# Shaping a nanobody against the protease Prp

We start with a nanobody of 125 residues, modelled against the ribosomal processing cysteine protease Prp. It sits on the target's strands, making most of its contacts through CDR3, with CDR1 alongside. Every structure and outcome here is a computer prediction, and none has been measured.

The target: MIEIYETSTSLAVNGHANAGVKGESVPCEAVTAMINMFVMGADHYQNIEYELESGHFYINTKQIVYVCDPILKALKLGLQSVAEAYPEYISYEKA

The starting nanobody: QVQLQESGGGLVQPGGSLRLSCAASGFKFSAFTMGWFRQAPGKEREFVAASTSSGSTTNYADSVKGRFTISTDNAKNTVYLQMNSLNSGDTAVYYCAATLSKFLYYSNPDYYDYWGQGTQVTVSS

Here is the predicted structure of the unmutated complex.
Amino acid sequence: MIEIYETSTSLAVNGHANAGVKGESVPCEAVTAMINMFVMGADHYQNIEYELESGHFYINTKQIVYVCDPILKALKLGLQSVAEAYPEYISYEKA
Amino acid sequence: QVQLQESGGGLVQPGGSLRLSCAASGFKFSAFTMGWFRQAPGKEREFVAASTSSGSTTNYADSVKGRFTISTDNAKNTVYLQMNSLNSGDTAVYYCAATLSKFLYYSNPDYYDYWGQGTQVTVSS
Repeated sequence: MIEIYETSTSLAVNGHANAGVKGESVPCEAVTAMINMFVMGADHYQNIEYELESGHFYINTKQIVYVCDPILKALKLGLQSVAEAYPEYISYEKA
Repeated sequence: QVQLQESGGGLVQPGGSLRLSCAASGFKFSAFTMGWFRQAPGKEREFVAASTSSGSTTNYADSVKGRFTISTDNAKNTVYLQMNSLNSGDTAVYYCAATLSKFLYYSNPDYYDYWGQGTQVTVSS
């Protein structure tokens, strides 16, 4: 299960889809691609601090400068979209 | 709703021990790093200890290393702080807190989203 958490100050993505079951790697790959796109895109405009390791992504969103706000919004919308498309594998919680 | 509730505070003599507990609800405990902070009267809230929910990463303030031990029980959604060799400098209100950060921001109270109400620890001769 991939679990996405949004708070007023942060965005986190934790866990893995069940590897080795046909079709389950696609949700994990989609999430990974969106995180990488965000990191590379935001890094073009500012130095960003984030945590990234196997099964874990965390960013404090208060650090995001104005020009990167659309990039962060795109990440959030994309993550929400895949959570809606793959509810058995991905959850999105806004706290 | 998210709730963090500390317990186990009290009055203790110098050299004594206490064990604090913090019961968590309203969020997936396994996703969070749990921290302990403390605040003495007239002072800023200071970092004491933090642990990932799995216990895989633990961190301590220098002033408590070797005396305090943080631990977790995922089955009970609970984090503990074992405090040994207490002295008057440990007198404070102790707060439990939770963050989604695992390793960059564990000692900074500004990066914790959820906080308990605190439990008083008093060390007096």

Numbering is sequential along each chain and follows no antibody scheme. Binder residues 102 to 104 make backbone hydrogen bonds to the target's Glu51, while the binder's Leu100 lies across the target's Tyr5, Ala12 and Tyr58. In CDR1, Lys28 forms a salt bridge with the target's Glu3.

We compare each mutant with the reference, the best design so far. A mutation is kept only when its mutant becomes the new reference.

## CDR3 on the target's strands

We begin with F103L. The binder's Phe103 packs against the target's Glu51 and Glu53, and its backbone hydrogen-bonds to Glu51. Against the reference, the prediction comes out about equal, so phenylalanine stays. Leucine keeps those contacts and adds the target's His56, while in CDR1 Phe32 replaces Ala31 against the target's Tyr5. An aromatic ring seems dispensable here if another sizeable hydrophobic group takes its place.

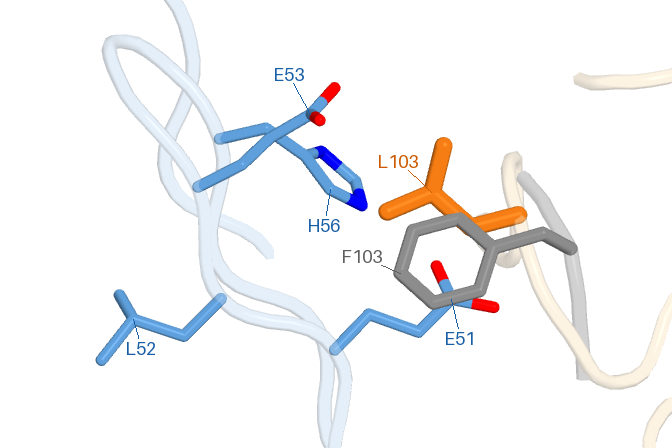
F103L beside the target's Glu51, Glu53 and His56, with the old side chain in gray, the new one in orange and target residues in blue. Each close-up shows one of several predicted models, with close polar atoms joined by dashes; the description keeps to bonds found in a majority of the models.

Next comes Y105R, replacing a CDR3 tyrosine that hydrogen-bonds to the target's Glu49 and packs on its Tyr58. Predicted binding remains comparable, and the reference stands. Arginine forms a salt bridge with Glu49 but gives up Tyr58, so the gain and loss may roughly cancel.

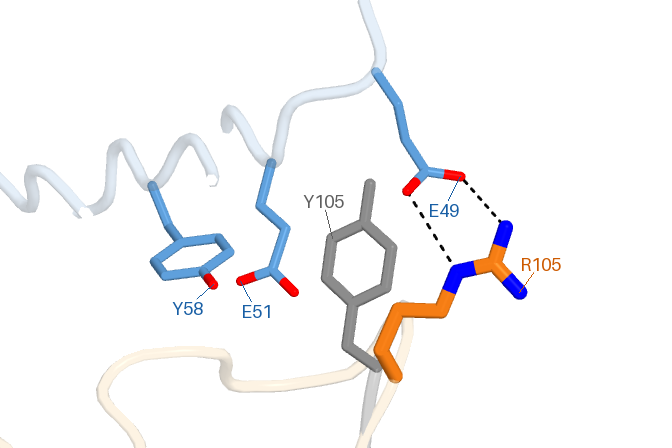
Y105R with the target's Glu49, Glu51 and Tyr58.

K102G removes a binder side chain that rests on the target's His56, at a position whose backbone bonds to Glu51. The modelled interaction suffers, and no reliable pose emerges. Glycine could make the same backbone bond, but it offers nothing to His56 and probably loosens the loop.

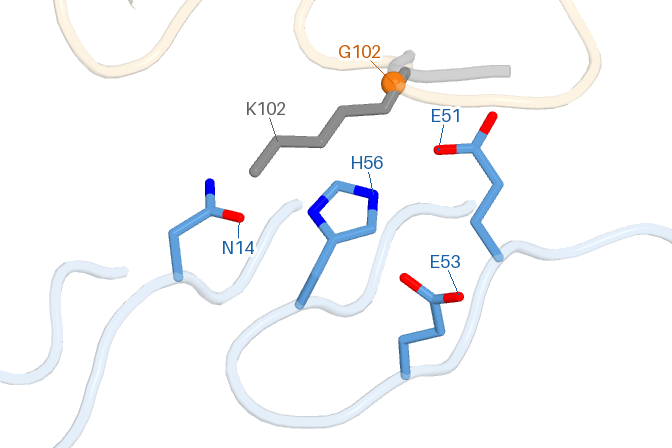
K102G near the target's Asn14, Glu51, Glu53 and His56.

With L100V we shorten the binder leucine that spans the target's Tyr5, Ala12 and Tyr58. This mutant is predicted to fall far short of the reference, and it cannot be placed with confidence. Valine branches close to the backbone and probably lacks the reach to fill the space between the two tyrosines.

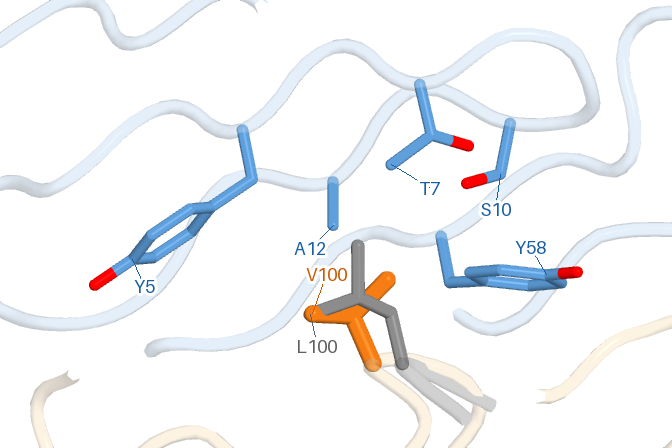
L100V among the target's Tyr5, Thr7, Ala12 and Tyr58.

One position along is S101N. The binder's Ser101 hydrogen-bonds to the target's Glu51 and sits against its Tyr58. The computed result is far worse than the reference, with no dependable pose. Asparagine can also donate a hydrogen bond, so the trouble may be its size or geometry.

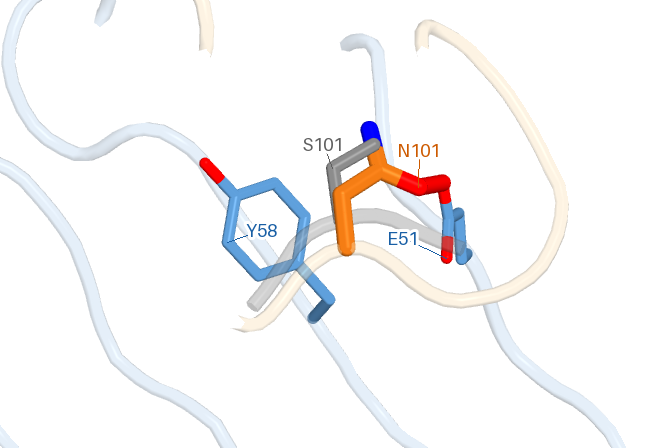
S101N with the target's Glu51 and Tyr58.

S101D puts an acid in place of that same serine, between the target's Glu51 and Tyr58. Predicted binding deteriorates sharply, and again the pose is uncertain. Aspartate may repel Glu51, but neutral asparagine fares badly too, so a tight space suited to a small hydroxyl is the simpler reading.

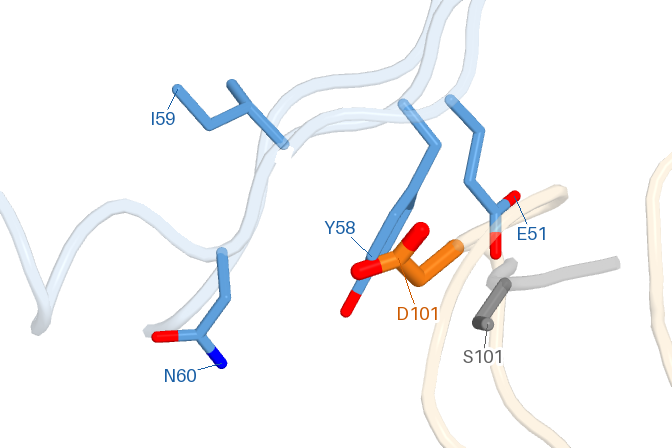
S101D laid onto the earlier design's pose, near the target's Glu51, Tyr58 and Asn60.

## The flanks of the site

At the end of CDR3 we try Y114W. The binder's Tyr114 only grazes the target's Thr7 and Ala95. The predicted interaction benefits, and this mutant becomes the reference. Tryptophan packs against both residues, its broader ring apparently covering surface that tyrosine hardly reaches.

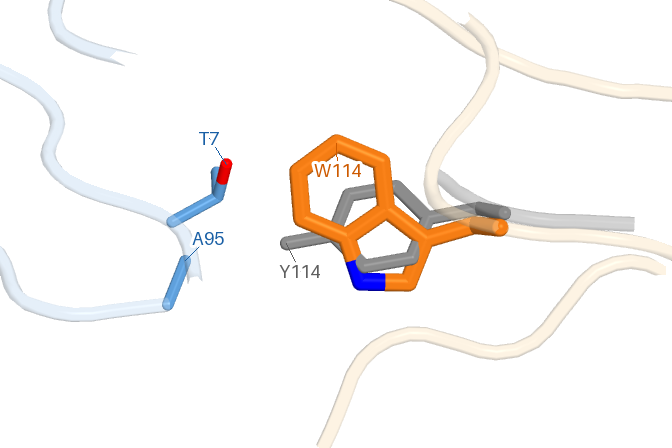
Y114W beside the target's Thr7 and Ala95.

Over in CDR1, A31R replaces a small residue lying against the target's Tyr5. In the prediction, the mutant underperforms the new reference by a wide margin. Arginine makes a salt bridge with the target's Glu3, but the Tyr5 contact is gone. The binder's Lys28 pairs with Glu3 from the start, so a second positive charge may add little to offset its bulk.

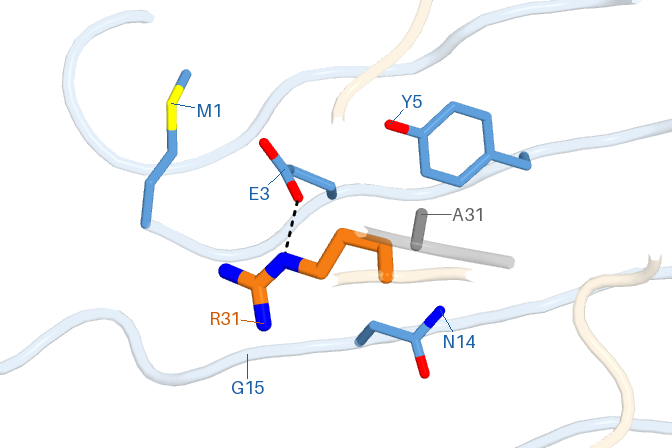
A31R near the target's Glu3, Tyr5 and Asn14.

## Around Glu51 and Tyr58

We return to CDR3 with Y105T, changing the tyrosine that touches the target's Glu49 and Tyr58. The prediction is far below the reference, and yields no trustworthy pose. Threonine has a hydroxyl too, but holds it near the backbone. Since arginine is tolerated, reach seems to count for more than the hydroxyl itself.

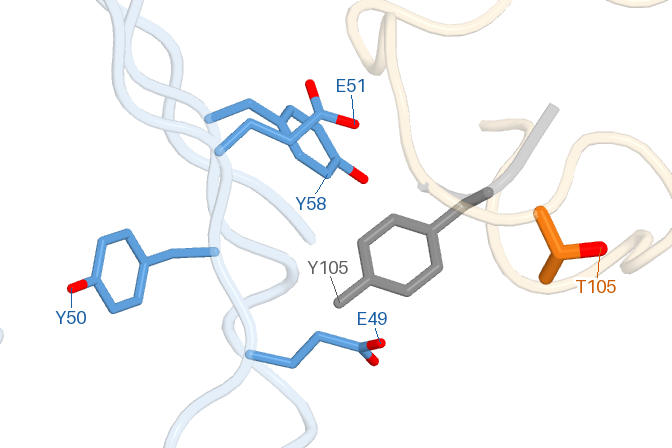
Y105T with the target's Glu49, Tyr50, Glu51 and Tyr58.

Now consider F103D, at the binder ring that lies on the target's Glu51 and Glu53. Modelled binding drops steeply, and the mutant finds no convincing placement. Aspartate removes the hydrophobic bulk that leucine preserves, and probably brings a negative charge too near the two glutamates.

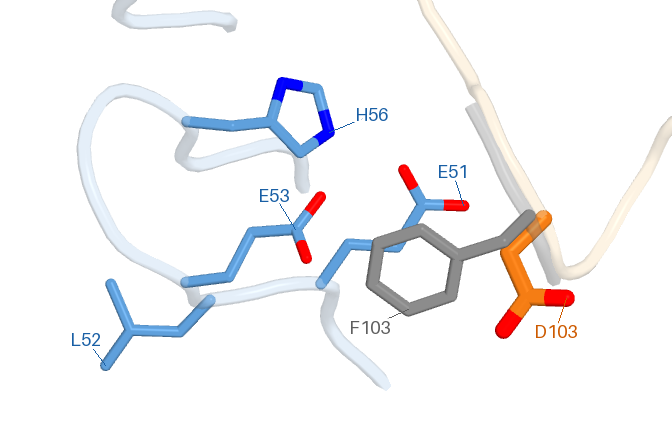
F103D near the target's Glu51, Glu53 and His56.

Its neighbour changes in L104Y. The binder's Leu104 meets the target's Glu51 through both packing and a backbone hydrogen bond. The computed interaction gains, so our reference now carries Y114W/L104Y. Tyrosine keeps both contacts and adds a hydrogen bond to the target's Glu53. The binder's Tyr105 also trades its bond to Glu49 for one to the backbone of the target's Tyr50, and packs on Tyr50 and Glu51. The benefit may come from the new hydroxyl, this rearrangement, or both.

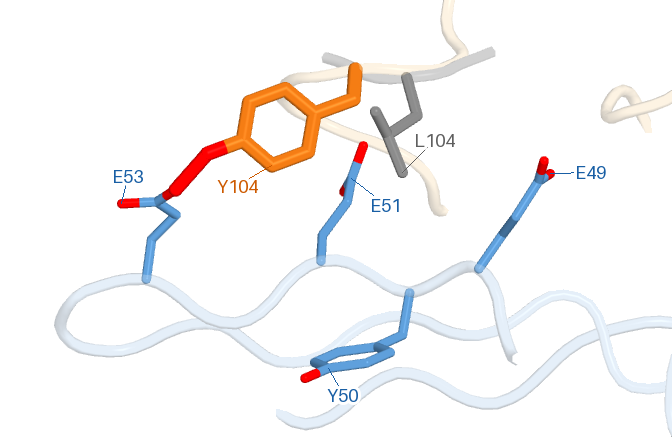
L104Y with the target's Glu49, Tyr50, Glu51 and Glu53.

L100M revisits the binder's Leu100, which in this reference touches the target's Tyr5, Thr7, Ala12 and Tyr58. The mutant is predicted to outperform the reference, and we carry it forward. Methionine lets go of Thr7, keeps the other three and reaches the target's Ser10 and Leu11. The binder's Lys102 also gains a hydrogen bond to the target's Asn14. Taken with valine, this suggests a patch that prefers a long, flexible hydrophobic chain.

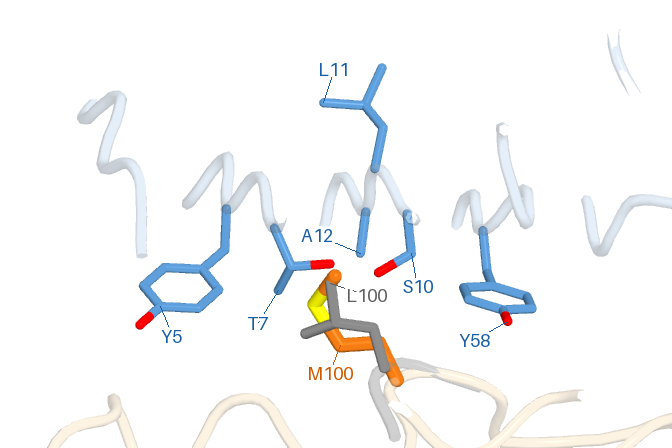
L100M among the target's Tyr5, Ser10, Leu11, Ala12 and Tyr58.

With F103R we put a positive charge on the binder where phenylalanine now packs against the target's Glu51, Glu53 and His56. The computed outcome is much worse than the reference. Arginine forms a salt bridge with Glu53, but loses His56 and both contacts with Glu51, including the backbone bond. The binder's Tyr104 loses its bond to Glu53 as well. With both charges faring poorly, this position appears to want hydrophobic packing despite its acidic surroundings.

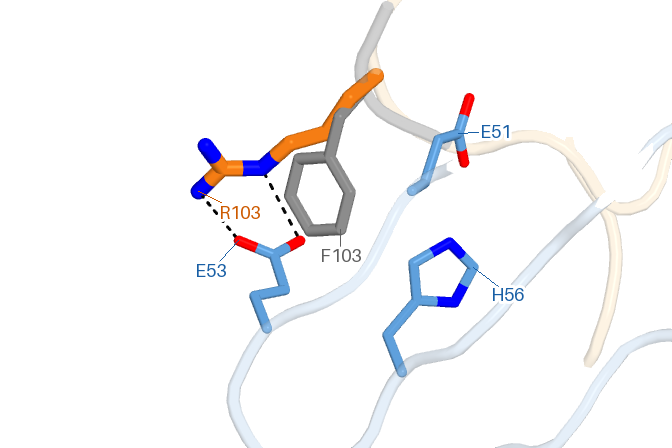
F103R with the target's Glu51, Glu53 and His56.

## Rings against Tyr5 and Tyr58

In CDR1, F32V replaces a phenylalanine that packs on the target's Tyr5 in the current reference. Predicted binding falls a long way, and no pose is secure. Valine is probably too short to cover that ring, and the loop may also depend on phenylalanine for its shape.

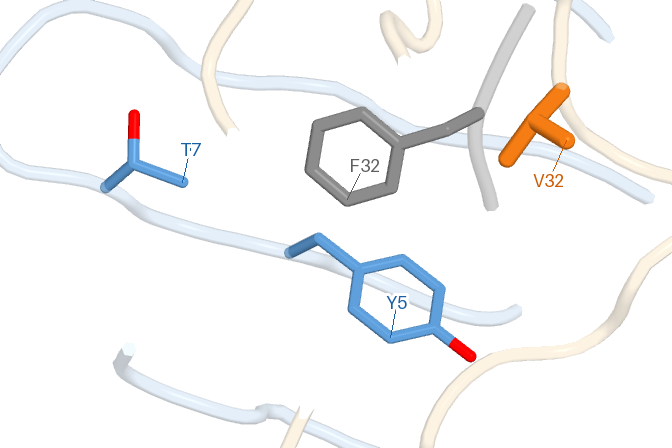
F32V beside the target's Tyr5 and Thr7.

Y111R changes a CDR3 tyrosine that now hydrogen-bonds to the target's Glu49 and packs on its Tyr58 and Asn60. The modelled interaction suffers badly. Arginine keeps Asn60 and forms a salt bridge with Glu49, but loses Tyr58, and the binder's Lys28 loses a backbone bond to the target's Tyr5. The charge pair seemingly cannot replace the ring's packing, though the contacts alone do not explain why this costs so much more than Y105R.

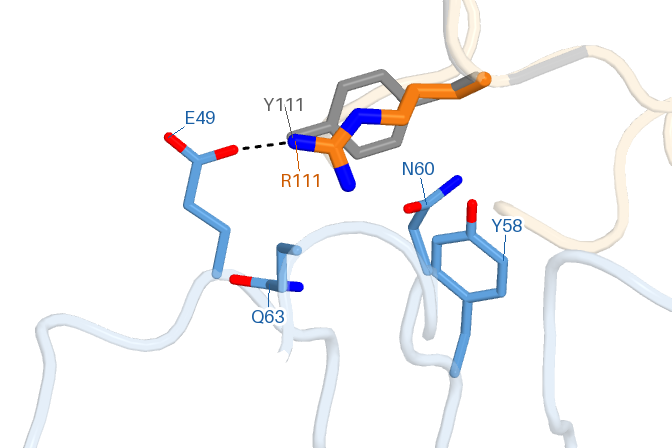
Y111R near the target's Glu49, Tyr58 and Asn60.

Then we have Y105L. The binder's Tyr105 now packs on the target's Glu49, Tyr50, Glu51 and Tyr58, with a backbone hydrogen bond to Glu51. The mutant is predicted to trail the reference by far, and lacks a credible pose. Hydrophobic bulk alone appears insufficient: tyrosine and arginine, unlike leucine and threonine, offer a long reach and a flat, polar end.

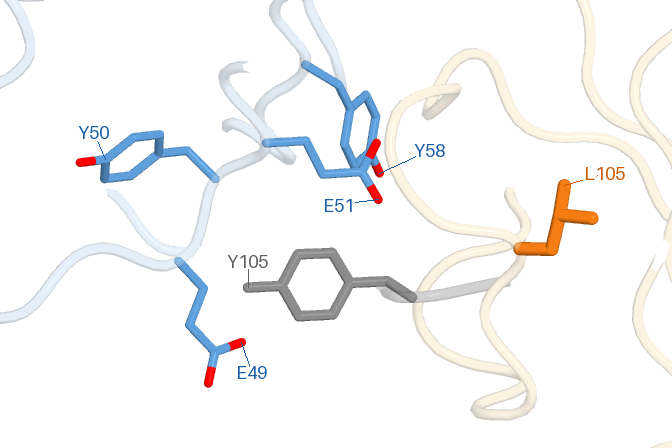
Y105L laid onto the earlier design's pose, with the target's Glu49, Tyr50, Glu51 and Tyr58.

## The whole interface

The best design carries L100M/L104Y/Y114W, all in CDR3. It is predicted to bind far better than the starting nanobody, with a confidently modelled interface.

Its sequence: QVQLQESGGGLVQPGGSLRLSCAASGFKFSAFTMGWFRQAPGKEREFVAASTSSGSTTNYADSVKGRFTISTDNAKNTVYLQMNSLNSGDTAVYYCAATMSKFYYYSNPDYYDWWGQGTQVTVSS

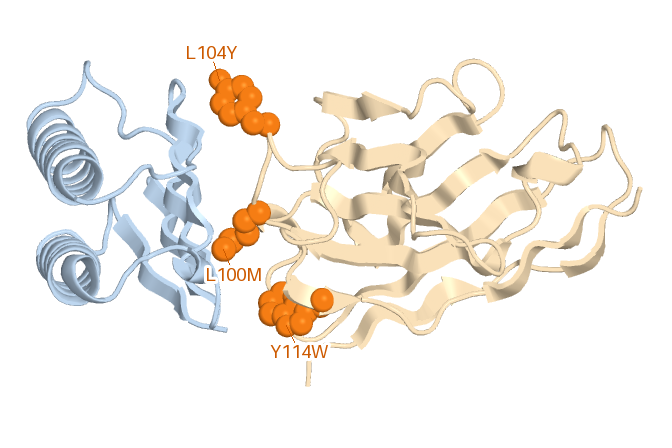
The final complex, with the target in pale blue, the binder in pale orange and the side chains that differ from the start as orange spheres.

So what does this target want? The predictions favor a CDR3 that holds the target's Glu51 through backbone hydrogen bonds from positions 102 to 105, with a small serine at 101. Along that stretch they favor lysine over glycine at 102, phenylalanine or leucine at 103, and a tyrosine at 104 that reaches the target's Glu53. Position 105 suits tyrosine, with arginine comparable in the starting design.

Across the rest of the face, they favor methionine at binder position 100 between the target's Tyr5 and Tyr58, and tryptophan at 114 over its Thr7 and Ala95. They also favor keeping the binder's Ala31 and Phe32 against Tyr5, and its Tyr111 against Tyr58.

They argue against shortening the side chains at binder positions 100, 102, 105 and 32, enlarging 101, or placing an acid near the target's glutamates. They also discourage trading packing for charge: arginine at 31, 103, 105 or 111 makes a salt bridge every time, yet never improves predicted binding.